# Nanobody design against an AMP-binding enzyme C-terminal domain

The target was an AMP-binding enzyme C-terminal domain-containing protein from Actinomycetes.

Target sequence: MIIRGGENIYPKEIESHIATHPALLESAVVGAAHPTLGEVPVAYVVAHPGDSRTVEEVLAHCSVGLMKVKVPARLIVLESLPRNPIGKIDKPELRRRTAPF

Starting nanobody, numbered sequentially along the chain: QVQLVESGGGSVQAGGSLRLSCAASGSISSFSEMGWFRQAPGKEREGVAALLVVYDEGYYADSVKGRFTVSLDNAKNTVYLQMNSLKPEDTALYYCAAEPKVSTIPKPYGVYDYWGQGTQVTVSA

Co-folded model of the target and the binder:
């Protein structure tokens, strides 16, 4: 759960919306610290290799299909998402990597 | 590829106002954040104000809260810094900076990819 300006934002809603785009393999949404908003959503995505248009399409997809406050403030493209020993996406690690605003 | 050009600097007496502009060569919707920084001679560069572009939300250093306002104009690809109630300690070279919305590497804290060359603001007593 991300708390932006006192509003609850659920990473799963954003991730589910991103997943409707066929060019993405997977995504993870975490909060980034912000001085006045508390947190804002940031998306990590893994795209199919060699398709730079996919990133532009994902930005357009988010901007049209999500309420403004839920649109990720940053989109970071990775080759793979980190996973914990159980095999789940390691969101604590992604939060550690995520620079505050 | 992206150019940021500041304007609106100049000399003003304490208590006066100035409005800085930062024109971007590309669409500002491609940035996650645009910010204003300043550097006085012999001092480290410091953040002044910044704006999260997608939300149109500004935030400010404590030293300028209530006096400075950051805003954007998407049609002109321009970000503004309105500076009111200026003080001699606001004298500095003011820079516009921007962080792209999309990256392939998580960035270190406070690092922006694009910087303007700066515009001088001088506030006399």
């Amino acid at each position: 759960m991300i708390i932006r300006g006192g509003e609850n934002i659920y990473p799963k809603e954003i991730e589910s919306h991103i997943a409707t785009h066929p060019a993405l393999l997977e995504s993870a949404v975490v909060g980034a610290a912000h001085p006045t908003l508390g947190e804002v959503p940031v998306a990590y995505v893994v795209a199919h290799p060699g398709d730079s248009r996919t990133v532009e399409e994902v930005l357009a997809h988010c901007s049209v299909g999500l309420m403004k406050v839920k649109v990720p403030a940053r989109l970071i493209v990775l080759e793979s998402l980190p996973r914990n020993p159980i095999g789940k996406i390691d969101k604590p690690e992604l939060r550690r990597r995520t620079a505050p605003f | 590829q992206v150019q940021l050009v500041e304007s609106g600097g100049g000399s003003v007496q304490a208590g006066g106002s100035l409005r800085l502009s930062c024109a971007a060569s590309g669409s500002i919707s491609s940035f996650s954040e645009m910010g204003w920084f300043r550097q006085a001679p012999g001092k480290e560069r410091e953040g002044v104000a910044a704006l999260l572009v997608v939300y149109d939300e500004g935030y400010y250093a404590d030293s300028v809260k209530g006096r400075f306002t950051v805003s954007l104009d998407n049609a002109k690809n321009t970000v503004y810094l309105q500076m009111n109630s200026l003080k001699p300690e606001d004298t500095a070279l003011y820079y516009c900076a921007a962080e792209p919305k999309v990256s392939t590497i998580p960035k270190p804290y406070g690092v922006y990819d694009y910087w303007g060359q700066g515009t001088q603001v001088t506030v006399s007593a």

All structures and binding outcomes below were predicted by computer, and none was measured experimentally.

## CDR loops along the target's K68–V77 segment

The first mutant carried K101L in CDR3. The binder's lysine lay against target L59 and shared a backbone hydrogen bond with target L75. Predicted binding was essentially unchanged, so the starting nanobody remained the best design so far. Leucine kept those contacts and reached target R74, while binder S32 gained a hydrogen bond to the target A73 backbone and binder E57 a salt bridge to target R4. The lysine's charge appeared dispensable.

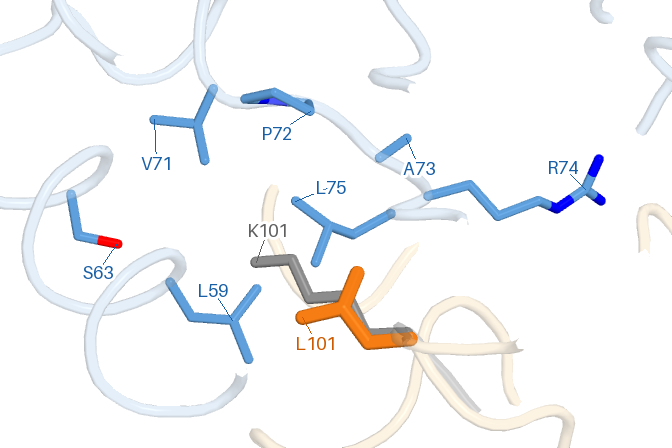
K101L near target L59, R74 and L75, with the old side chain gray, the new one orange and target residues blue. These views use one predicted model apiece and draw its polar contacts as dashes; some don't hold up in repeat predictions, and the text doesn't count them.

Y55S replaced a CDR2 tyrosine that nestled among target R4, V40, K68, V69 and A73 and hydrogen-bonded to the V71 backbone. The mutant was predicted to bind far more weakly. It could not be placed reliably on the target, probably because serine was too short to fill the site or reach V71.

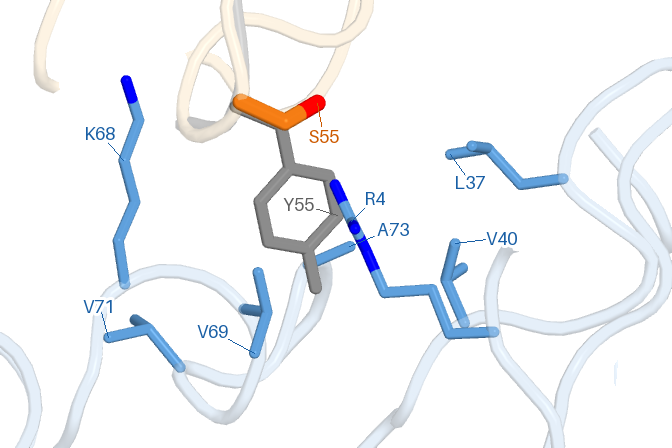
Y55S, laid onto the earlier design's pose, among target R4, V40, K68, V69 and V71.

S32Y/L52W/S103V altered all three loops. Binder S32 had grazed target A73 and R74, binder L52 had rested on target H34 and F101, and binder S103 had formed backbone hydrogen bonds with target L75 and V77. Predicted binding fell sharply, leaving no dependable model of the complex. The added bulk may have crowded the interface, but no single swap could be blamed.

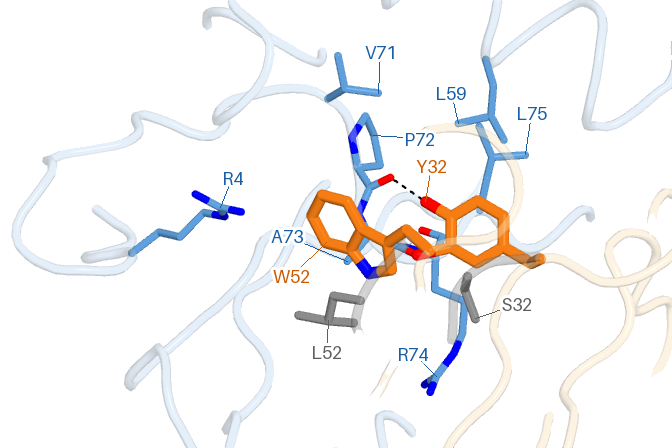
L52W and S32Y with target A73, R74 and L75.

S103P changed only the binder residue whose backbone paired with target L75 and V77. This mutant was expected to bind much more weakly, and its position on the target was uncertain. Proline lacks a backbone NH and fits strands poorly, so it likely disrupted the pairing.

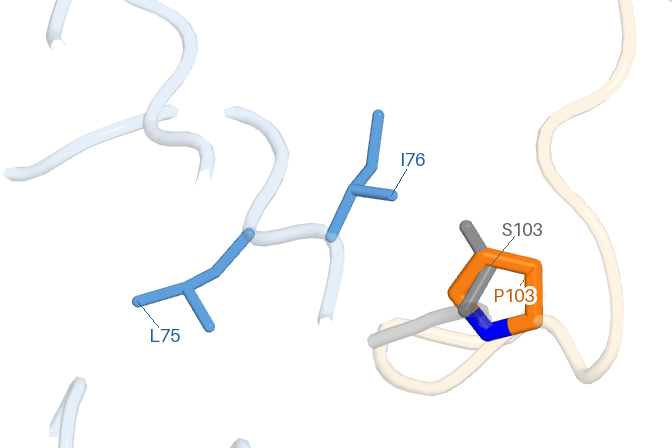
S103P beside target L75 and I76.

Y55F removed the hydroxyl from the binder tyrosine that bonded to target V71. The nanobody was predicted to bind far more weakly, and no convincing complex emerged. Because the ring remained, this suggested that the site needed the hydrogen bond as well as aromatic packing. The starting sequence was still the best design so far.

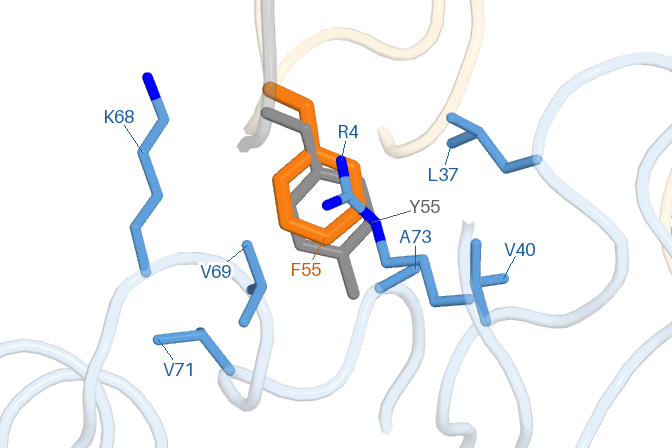
Y55F among target R4, V40, V69 and V71.

## CDR1 and CDR3 around the target's strands and C-terminal tail

E33L replaced a CDR1 glutamate that only brushed target F101. The mutant was predicted to bind more tightly and became the best design so far. Leucine packed against F101, while binder L52 shifted from target H34 to V40. A nonpolar side chain probably suited the phenyl ring better than a carboxylate, which is costly to strip of water.

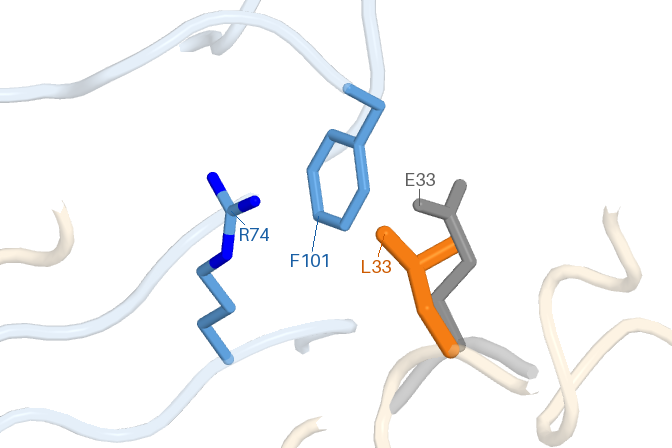
E33L with target R74 and F101.

K101L was then tried on the E33L background, where the binder's lysine touched target L59 and A73 and paired with the L75 backbone. Predicted affinity stayed level, and the swap was set aside. Leucine preserved these contacts, and binder S32 again bonded to the target A73 backbone. Either side chain apparently supplied enough hydrocarbon surface.

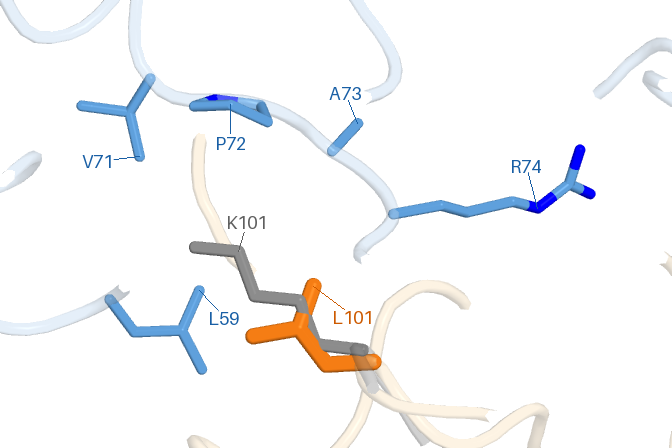
K101L near target L59, A73 and R74.

T104S trimmed a CDR3 threonine that skimmed target I76, V77 and L78. The mutant was expected to bind about as well as the best design so far and was not kept. Serine made the same faint contacts, suggesting that the methyl group contributed little.

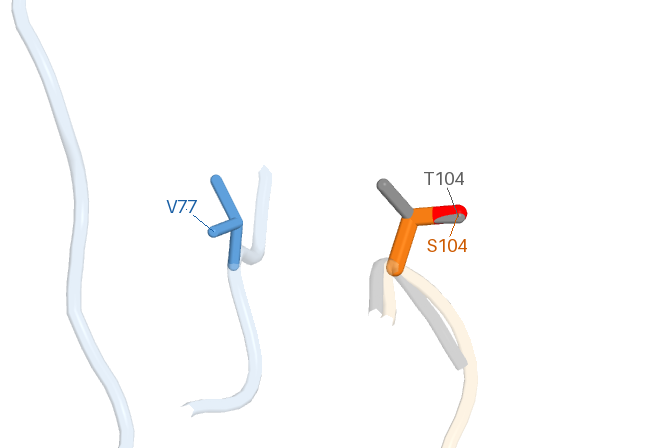
T104S beside target V77.

Y109K replaced a CDR3 tyrosine resting on target P100. Tighter binding was predicted, and E33L/Y109K became the best design so far. Lysine lay along both P100 and F101 of the target. Its flexible chain may have followed the tail more easily than a rigid ring, although the contact faded in later models.

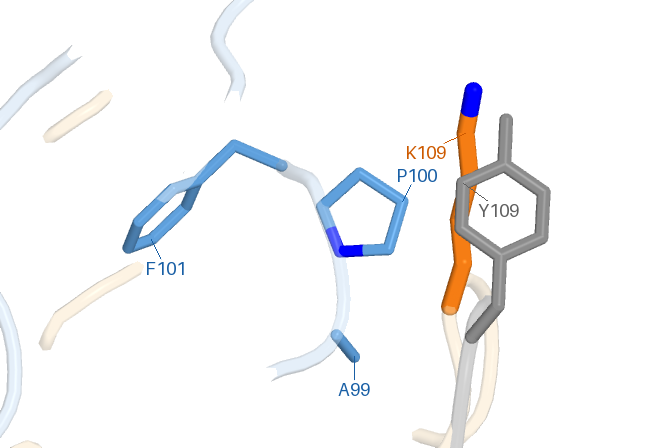
Y109K with target A99, P100 and F101.

P100R/K101L/I105R made three swaps in CDR3. Binder P100 had no persistent target contact, and binder I105 barely reached target I76. Binder K101 touched target L59 and A73 and hydrogen-bonded to the P72 and L75 backbones. The mutant was predicted to bind more tightly, making it the best design so far, and all three swaps were carried forward.

Binder L101 added contact with target R74 but lost the P72 bond, and neither arginine gained a partner. Binder L52 also left target V40, and binder P106 left target I76. These contacts did not explain the gain. Since K101L alone had been neutral, the other swaps or the combination may have mattered.

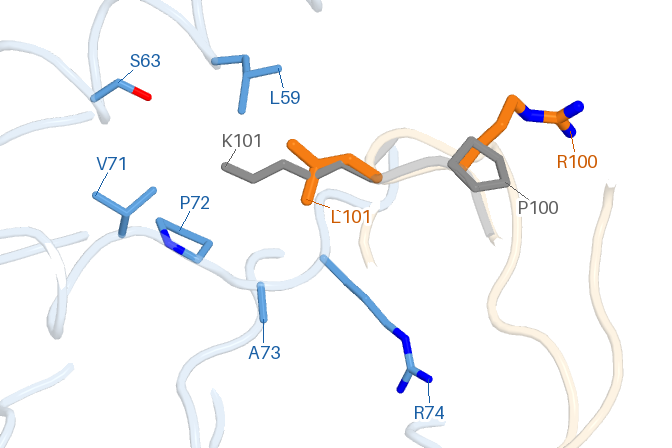
K101L and P100R with target L59, P72, A73 and R74.

## Side chains around target V55, A73 and L75

Y55W/L101P/K109S came next. Binder Y55 occupied its site beside target V71, binder L101 touched target L59, A73 and R74 while pairing with L75, and binder K109 now only grazed the target's tail. Predicted affinity dropped steeply, and no trustworthy complex was found. Tryptophan lacks tyrosine's hydroxyl and proline could have disturbed the backbone pairing, but their effects could not be separated.

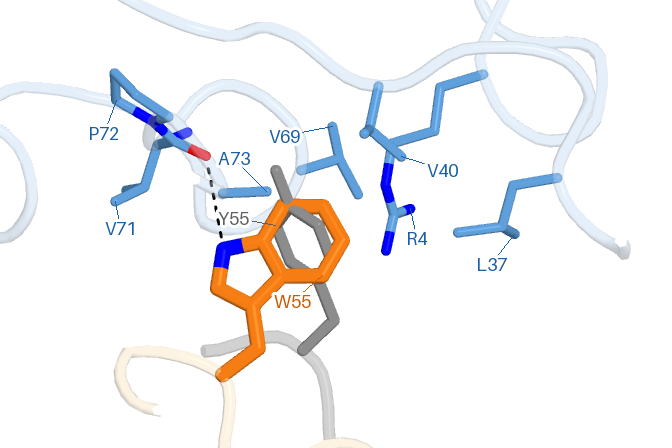
Y55W among target R4, V40, V69 and V71.

S32Q lengthened the binder serine that hydrogen-bonded to the target A73 backbone. The mutant was predicted to bind much more weakly. Glutamine lay against target R74 instead. Binder Y55 gained a hydrogen bond to target K68 and binder L101 reached target E56, but L101 lost its backbone bond to target L75. Binder L52 and V54 also lost target H34 and A73, respectively. The longer side chain probably pushed the loops out of position.

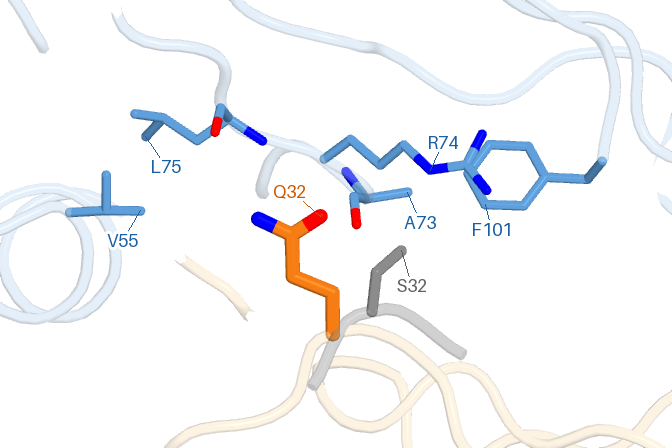
S32Q near target A73, R74 and L75.

V102R replaced a binder valine seated against target V55 and L75. Weaker binding was predicted. Arginine kept only the V55 contact, and binder S32 lost its bond to target A73. A long, charged side chain was likely a poor match for this nonpolar patch.

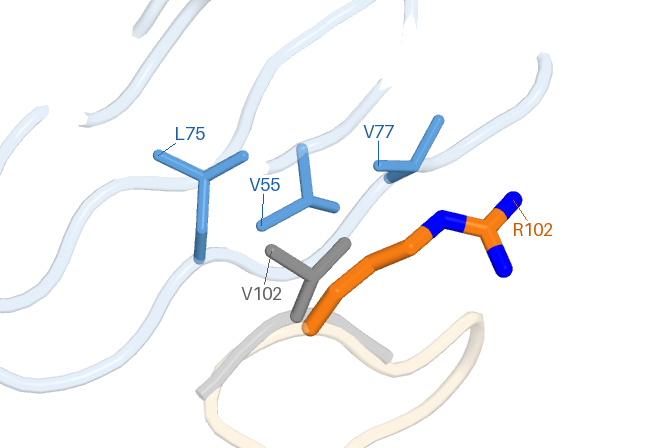
V102R with target V55, L75 and V77.

L52F enlarged the binder leucine touching target H34 and F101. This mutant was expected to bind more weakly than the best design so far. Phenylalanine additionally reached target L37, V40 and A73, and binder E57 formed a salt bridge with target R4. However, binder V54, Y59 and V102 lost their contacts with target A73, F101 and L75, respectively. The ring seemed to gain contacts at the expense of the surrounding fit.

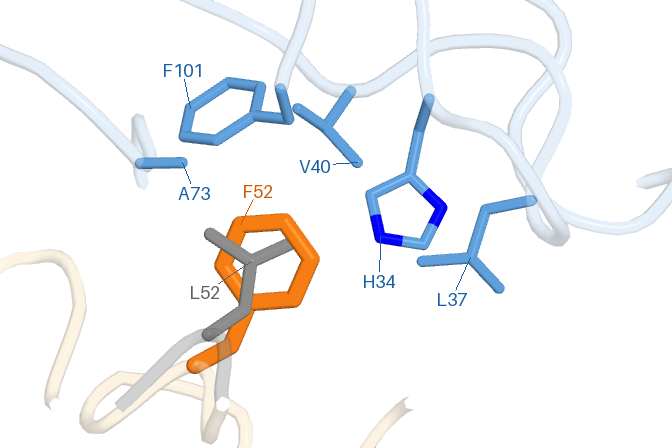
L52F among target H34, L37, V40, A73 and F101.

## Side chains facing target V77 and the H34–L37 loop

T104F put a ring where the binder's threonine skimmed target I76, V77 and L78. Predicted binding hardly moved, and threonine was retained. Phenylalanine packed on V77, but as with serine, side-chain size here seemed to matter little.

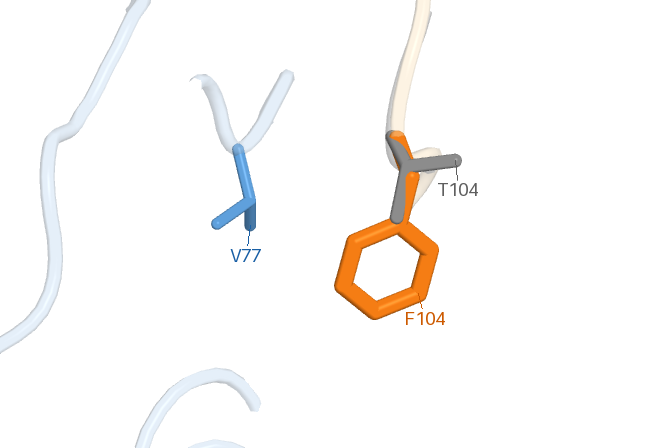
T104F beside target V77.

Y59I replaced a CDR2 tyrosine lying against target H34, P35 and F101. The mutant was predicted to bind about equally well and was not adopted. Isoleucine kept those contacts, although binder L52 lost target H34. Nonpolar surface apparently sufficed without an aromatic ring.

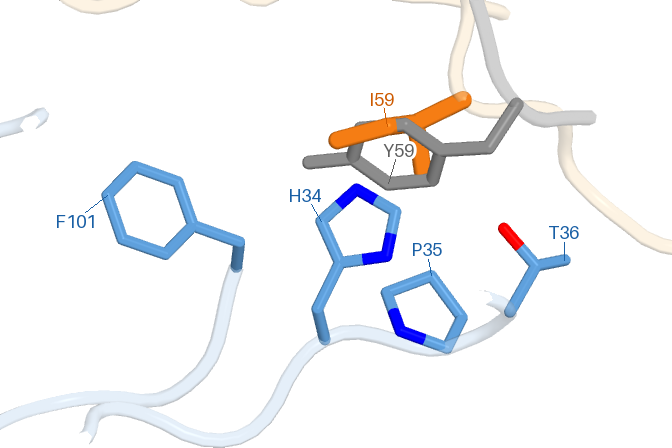
Y59I with target H34, P35 and F101.

E57T shortened a binder glutamate touching target L37. Predicted affinity was much the same, so glutamate stayed. Threonine still met L37, while binder Y59 lost target F101. The negative charge, which only sometimes paired with target R4, appeared unnecessary.

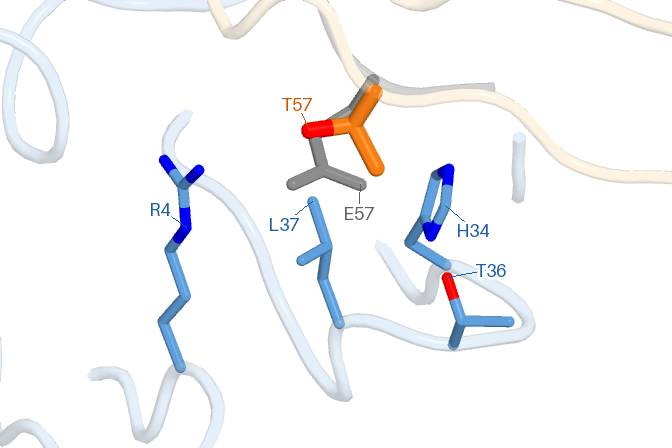
E57T near target R4, H34 and L37.

## What the target asks of a binder

The best design overall was E33L/P100R/K101L/I105R/Y109K, predicted to bind far more tightly than the starting nanobody. Its confidently modelled interface also included a salt bridge from binder E99 to target R74 and packing of binder P106 against target Y44 and R97.

Final sequence: QVQLVESGGGSVQAGGSLRLSCAASGSISSFSLMGWFRQAPGKEREGVAALLVVYDEGYYADSVKGRFTVSLDNAKNTVYLQMNSLKPEDTALYYCAAERLVSTRPKPKGVYDYWGQGTQVTVSA

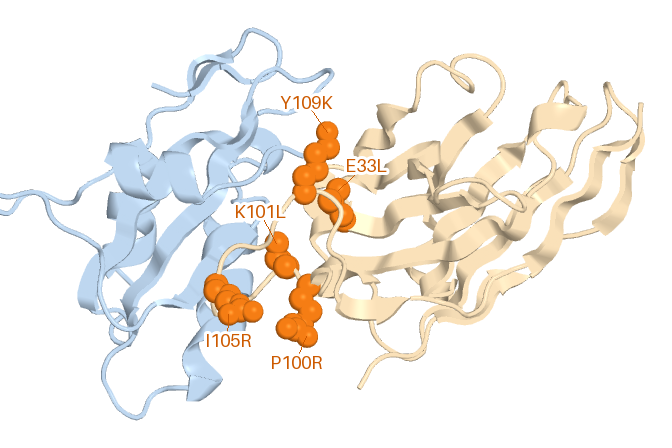
The final complex, with the target pale blue, the binder pale orange and side chains that differ from the start as orange spheres.

The predictions favored an interface built on binder Y55, with its ring among target R4, V40, K68, V69 and A73 and its hydroxyl available to V71, and on backbone pairing of binder residues 101 and 103 with target L75 and V77. Around these, they favored a small serine at binder position 32 beside target A73, leucines at 33 and 52 against target F101, and a compact, nonpolar valine at 102 against target V55 and L75.

Binder K109 was favored over tyrosine, while R100, L101 and R105 were supported only as a set. Binder positions 57, 59 and 104 tolerated the alternatives tried. The predictions argued against replacing binder Y55, putting proline in the paired CDR3 segment, enlarging residue 32 or 52, or placing arginine at 102.